# Design review: an antibody Fv against a RelE/ParE family toxin

The target is a type II toxin-antitoxin system RelE/ParE family toxin from Cytophagales.

Target sequence: MDSGTEIIWRDEAKEDFRDALQYLSRSSLRYTEQWVDELNRKLTLLATFPEMGRIVPEKNTSFFREILVGKYRVLYIYLQKTITIVAIRHSASDVDRIQ

Starting Fv, numbered sequentially along each chain: VH: EVQLVESGAEVKKPGSSVKVSCKASGDNAKLLTISWVRQAPGQGLEWMGGITRIVERTNYAQKFQGRVTITADESTSTAYMELSSLRSEDTAVYYCARNTPTNKPIVFSFGDLLVWGQGTTVTVSS VL: QSALTQPASVSGSLGQSVTISCTGSSSDMGDDNSVSWYQQHPGKAPNLMIYDNKRPSGVSNRFSGSKSGNTASLTISGLQAEDEADYYCSSSAFFKPVVFGGGTKLTVL

A model of the two together, with the target as the first chain:
């Protein structure tokens, strides 16, 4: 159940998600399931803590944020109690975290 | 309290097709993963296939592969199941069902079916 | 596909306990599979009683599920008249087809 914050997906992000699922499941269904479980866990946290994602360095705005799920960046915008997933991009394996 | 409401009963001739709709309504009436399950008179439950919510990814039981098409329209919160080349043994009640509304935003298992439609009776007769 | 085996019928007396078994292959009943149990009264849609050994909200704690090896069990304690129904087990897994058992008719004596 929602904790008061709605998560919606742009069409581009849905395509990115489909592509990620297809890529991962070619190698391992079990890993793909674990990746989806981690995505679910982080989306649930995000609904409670919408600003938990770090600001996207290239954008340098408070509107564009990201969370990491495995080797993927999940980019989103948080406005007016709505989280919009805008893209899912494969990242470099050694993405630094801001402390 | 999501409810699933199916379209009305159908009487069909052999060789025709049927398309049953399943509309989600109520608070937070978003489609999750939807399954279609049928039950012939006096028989058990039989899973036909399902479709996921975030991406349109379908999975069909081998028995129905090639005859069943499952689609969804997120803007109307409605799923559809179309079964073609009907035969008398396709006479059954057709249920749509939705996974348990766990705290998970994304569900790719087609089982654990908590919310069921009222069933649509399809009768195939000459 | 429908490789889950249930007894055709079981019976129990009011107030007693009954257990319904569900057996399948390792591919249908392994650790990656969620086993669910459905109760169905005549003319009604199935009702989910157990999923992955858990109860949905609103289901009596008289209903419990377990799985060991390739066999799952539904146990109903304190049998009541309204427990008389058909019971189906089902197996599901990530991105895989769902399979159902053939059903068990429970008679309450």

All structures and outcomes here are computed predictions, not assay measurements.

## Step 1: heavy F108→L + light F95→Y

In the starting design, the first reference, heavy F108 in CDR-H3 rests against target F17, L21 and V36, and light F95 in CDR-L3 against target L21 and L29. If we introduce both changes, what we see is much tighter predicted binding, and this becomes the reference.

Heavy L108 keeps the same partners, while light Y95 only grazes target L21. Leucine may fit the hydrophobic patch better than a rigid ring, but neither change can be credited alone.

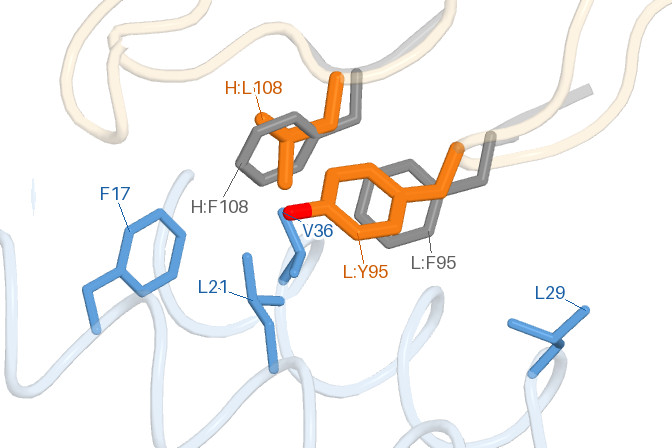
Heavy F108→L + light F95→Y near target F17, L21, L29 and V36, with old side chains gray, new ones orange and target residues blue. Here and below, any dashes link polar atoms that lie close in one sampled model; some don't hold up in repeat predictions, and the text doesn't count them.

## Step 2: heavy P105→N

Heavy P105 in CDR-H3 lies against target N40 and L43. The short version: worse predicted binding, so proline stays.

The asparagine still meets target L43 and makes a backbone hydrogen bond to N40. That bond probably does not compensate for losing proline's nonpolar ring and its restraint on the loop.

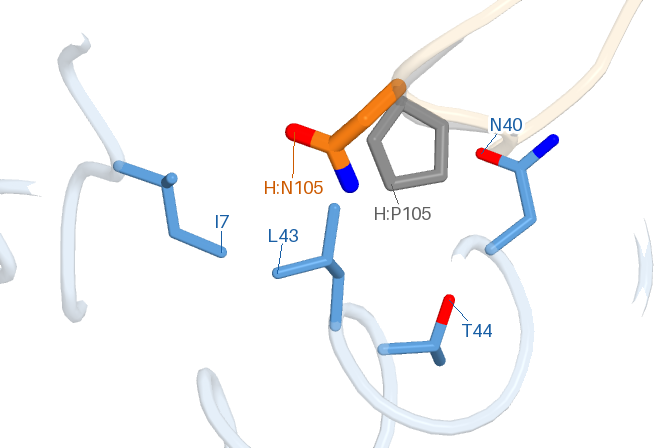
Heavy P105→N near target I7, N40, L43 and T44.

## Step 3: light F94→K

Light F94 in CDR-L3 covers T32, E33 and V36 on a target helix. Lysine is modeled here, and it appears to impair binding severely. The reference stands.

The lysine trades that packing for a salt bridge to target D37. Elsewhere, heavy K30 pairs with target E6, and heavy L108 loses target L21. The new charge pairs seem a poor substitute for the ring.

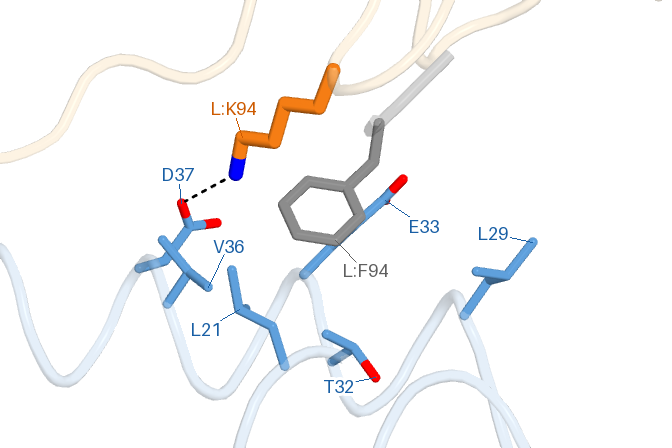
Light F94→K near target T32, E33, V36 and D37.

## Step 4: heavy E56→D + light D31→T

Heavy E56 in CDR-H2 forms a salt bridge with target K14, while light D31 in CDR-L1 has no consistent target contact. With both changes on the binder, predicted binding is flat against the reference, and neither is kept.

Neither new residue holds a contact. The shorter aspartate presumably cannot reach target K14, and that bridge seems to matter little in this background.

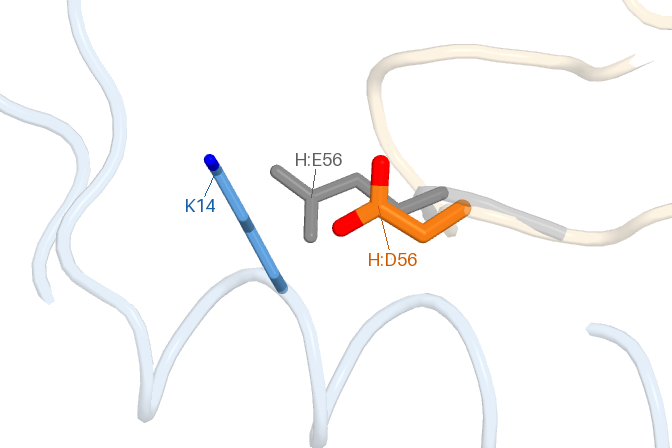
Heavy E56→D near target K14.

## Step 5: light K96→R

Light K96 in CDR-L3 just brushes target L29. The predicted effect of arginine, judged against the reference, is neutral, so lysine stays.

Arginine keeps the positive charge and lies more fully against target L29, but the added contact brings no evident benefit.

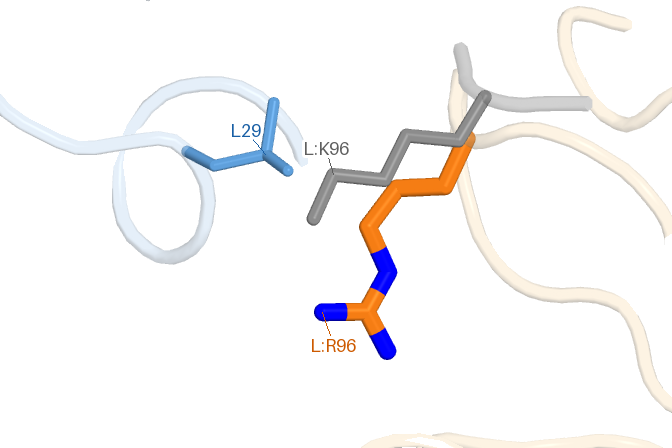
Light K96→R near target L29.

## Step 6: light Y95→L

Light Y95 makes only glancing contact with target L21. Relative to the reference, the leucine variant is predicted to bind better, and it is carried forward.

Light L95 settles against target L21 and L29. A compact, nonpolar side chain likely suits these leucines better than a long ring with a polar tip.

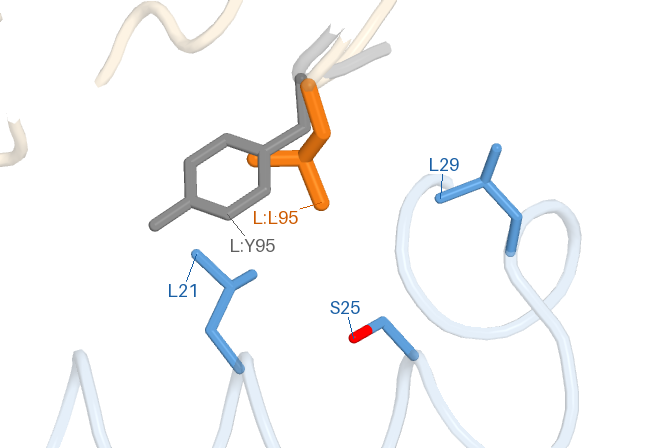
Light Y95→L near target L21, S25 and L29.

## Step 7: light F94→W

Light F94 now touches target L29, T32, E33 and V36. If we introduce tryptophan, we see much looser predicted binding, and the reference holds.

The larger ring keeps target T32, E33 and V36 but loses L29. Light D32 also loses its salt bridge to target R30, although heavy I106 gains packing against target N40. The extra bulk may shift how the light chain sits.

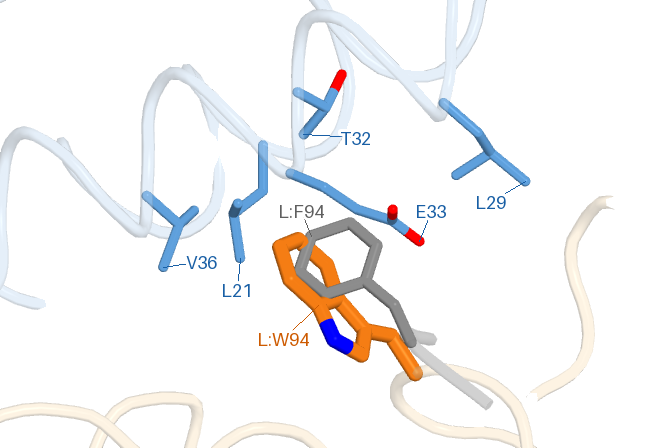
Light F94→W near target L29, T32, E33 and V36.

## Step 8: light D32→R + light L95→Y

Light D32 in CDR-L1 pairs with target R30, and light L95 contacts target L21 and L29. The short version for this pair: binding is expected to be worse, and neither change is kept.

Light R32 bridges to target E33 but puts a positive charge beside target R30, while light Y95 retains only target L29. Repulsion may contribute, but undoing step 6 could explain the decline by itself.

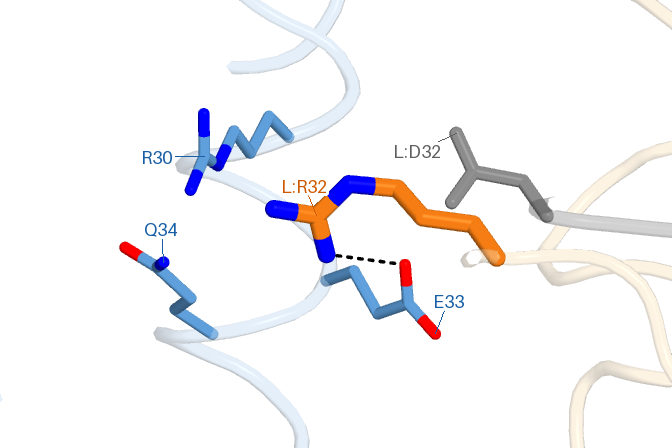
Light D32→R near target R30, E33 and Q34.

## Step 9: light F94→Y

The ring of light F94 spans target L29, T32, E33 and V36. What is modeled in this case is an added hydroxyl, and it appears to weaken binding greatly. Phenylalanine stays.

Tyrosine holds only target E33 and V36. Heavy L108 loses target F17, and light D32 loses its bridge to target R30. The site probably cannot accommodate the hydroxyl without disturbing neighboring loops.

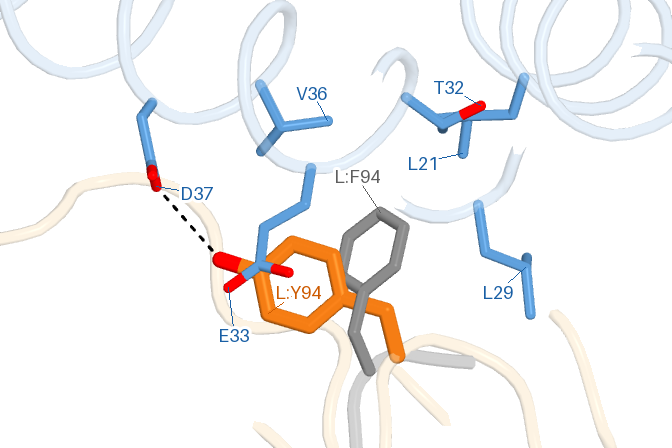
Light F94→Y near target L29, T32, E33 and V36.

## Step 10: light F94→N

Asparagine replaces the same ring over target L29, T32, E33 and V36. With this change on the binder, predicted binding is far down against the reference, which stands.

Light N94 touches only target E33. It is likely too small and polar to cover the patch. Together with the earlier variants, this suggests that both shape and nonpolar character matter.

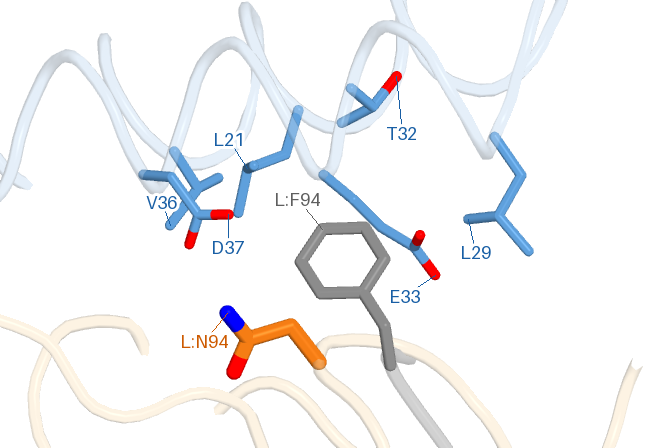
Light F94→N near target L29, T32, E33 and V36.

## Step 11: light L95→N

Light L95 sits against target L21 and L29. The predicted effect of asparagine on binding is a large reduction, so leucine stays.

Light N95 finds no lasting contact, and the bridge from light D32 to target R30 disappears. Since asparagine is close to leucine in size, polarity is the likelier problem.

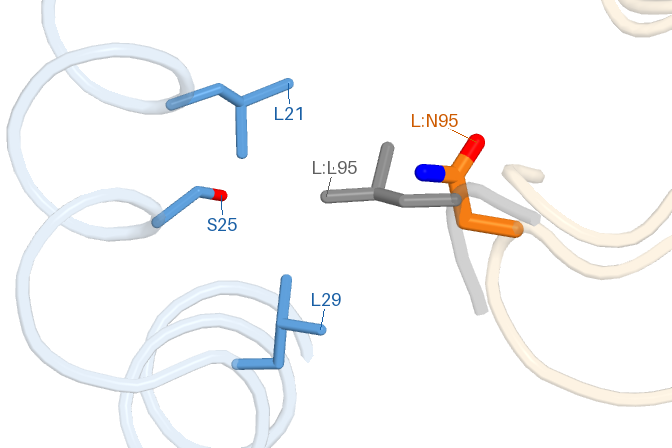
Light L95→N near target L21, S25 and L29.

## Step 12: heavy R57→Y

Heavy R57 in CDR-H2 leans on target L21. Relative to the reference, the tyrosine variant is predicted to bind better, and it becomes the new reference.

Tyrosine keeps that contact. Its neighbor, heavy E56, gains packing against target K14 and a backbone hydrogen bond to R18, though it also approaches the like-charged target D11. An uncharged ring may suit target L21 better and help the loop settle.

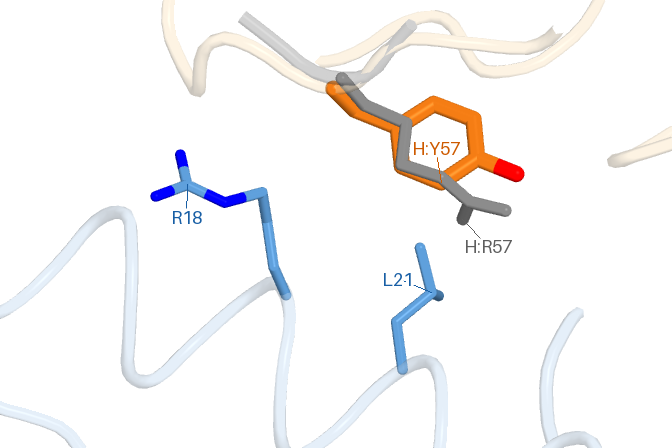
Heavy R57→Y near target R18 and L21.

## Step 13: heavy I54→K + heavy I106→L

Heavy I54 in CDR-H2 touches target W9. Heavy I106 in CDR-H3 nestles against target W9, F17 and L39, with a backbone hydrogen bond to N40. If we introduce both changes, predicted binding holds steady, and the reference is unchanged.

Heavy K54 hydrogen-bonds to the backbone of target I7, and heavy L106 keeps the old contacts except target L39. Heavy E56 loses its bond to target R18, and heavy framework residue E74 its salt bridge to target K14. Both changes may be tolerated, or their effects may cancel.

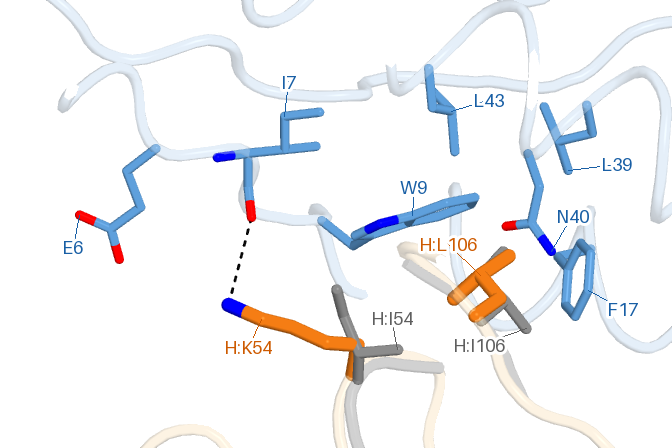
Heavy I54→K + heavy I106→L near target I7, W9, F17, L39 and N40.

## Step 14: heavy K104→H

Heavy K104 in CDR-H3 only skims target D37 and N40. The short version for histidine: worse predicted binding, so lysine stays.

Histidine rests against target N40, but the links from heavy E56 to target R18 and from heavy E74 to target K14 are lost. Those losses, or reduced positive charge near target D37, may be responsible.

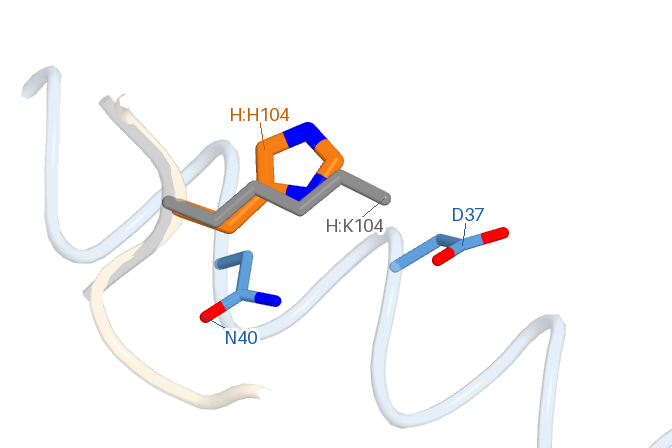
Heavy K104→H near target D37 and N40.

## Step 15: heavy E56→D + heavy I106→T

Heavy E56 engages target K14 and R18 and lies near D11, while heavy I106 contacts target W9, F17, L39 and N40. Modeled together, the changes appear to impair binding severely, and both are dropped.

The variant cannot be placed reliably on the target, so its contacts are unknown. A small, polar threonine in a hydrophobic site is a plausible cause. However, heavy E56 has gained contacts since step 4, so shortening it may now matter too.

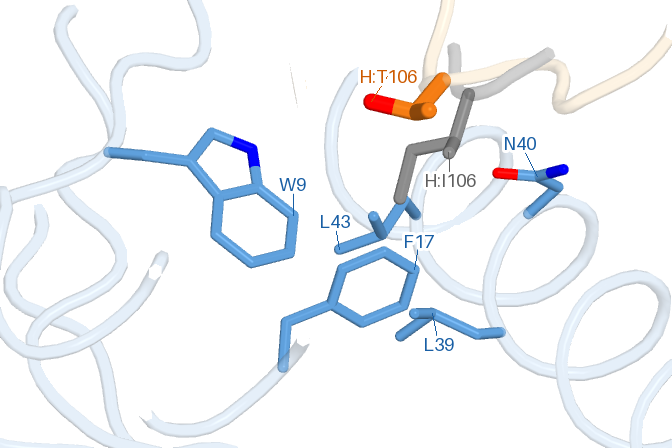
Heavy I106→T near target W9, F17, L39 and N40.

## Step 16: heavy P105→F + heavy I106→L

Heavy P105 meets target N40 and L43, and heavy I106 meets target W9, F17, L39 and N40. With this pair on the binder, predicted binding is sharply down, and the reference stands.

The modeled placement is too uncertain to yield contacts. Heavy L106 appears in the neutral pair of step 13, so suspicion falls on the bulky replacement for proline, though that change is not isolated.

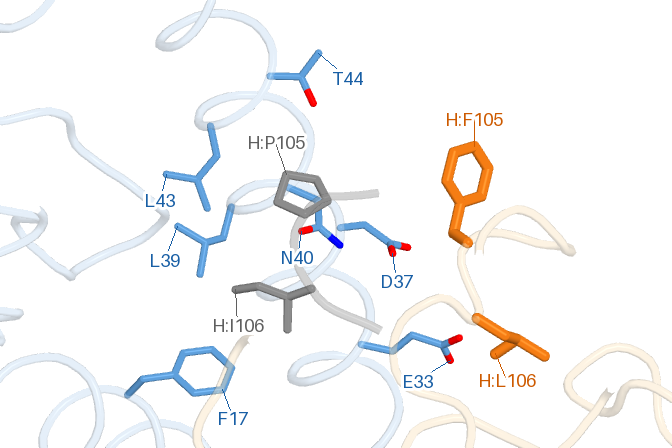
Heavy P105→F + heavy I106→L, laid onto the reference's pose, near target F17, L39, N40 and L43.

## Step 17: heavy L108→Y + light F94→H

Heavy L108 contacts target F17, L21 and V36, and light F94 contacts target L29, T32, E33 and V36. Judged against the reference, the predicted effect is a large reduction in binding, and neither change is kept.

Heavy Y108 retains target V36 and hydrogen-bonds to D37 and the E33 backbone, while light H94 keeps only target E33. Other contacts shift: light D32 nears the like-charged target E33, and heavy E56 loses its packing against target K14 and its bond to R18. Lost hydrophobic coverage probably outweighs the new bonds, but either change could be responsible.

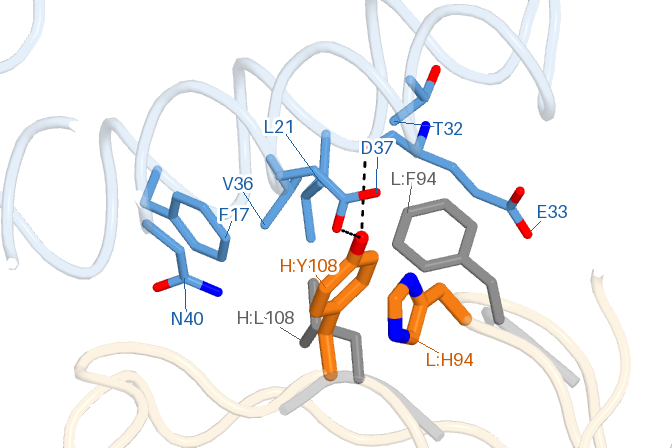
Heavy L108→Y + light F94→H near target F17, L21, E33, V36 and D37.

## The final design

The best design is the reference from step 12, carrying heavy R57→Y + heavy F108→L + light F95→L. It is predicted to bind far better than the start, and its interface is modeled with confidence.

Final sequence: VH: EVQLVESGAEVKKPGSSVKVSCKASGDNAKLLTISWVRQAPGQGLEWMGGITRIVEYTNYAQKFQGRVTITADESTSTAYMELSSLRSEDTAVYYCARNTPTNKPIVLSFGDLLVWGQGTTVTVSS VL: QSALTQPASVSGSLGQSVTISCTGSSSDMGDDNSVSWYQQHPGKAPNLMIYDNKRPSGVSNRFSGSKSGNTASLTISGLQAEDEADYYCSSSAFLKPVVFGGGTKLTVL

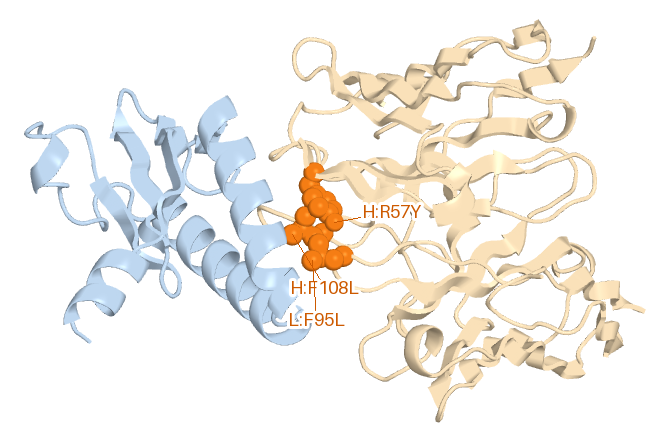
The final complex, with the target pale blue, the binder pale orange and side chains that differ from the start as orange spheres.

## What this target wants

The predictions favor closely fitted, nonpolar side chains over the target's helices. The clearest preference is phenylalanine at light 94, against target L29, T32, E33 and V36. Leucine outperforms tyrosine and asparagine at light 95, by target L29. Proline is favored at heavy 105, against target N40 and L43. Evidence from paired changes also points to leucine at heavy 108, over target F17, L21 and V36, and isoleucine or perhaps leucine at heavy 106, by target W9 and F17.

Around this core, the predictions prefer tyrosine to arginine at heavy 57 and lysine to histidine at heavy 104. Heavy I54 and V55 add packing at target W9, heavy E56 and E74 pair with target K14, and light D32 pairs with target R30, though none is individually shown to be essential.

The predictions argue against enlarging or replacing the light F94 ring, putting small polar residues in the hydrophobic core, and trading packing for a salt bridge or hydrogen bond.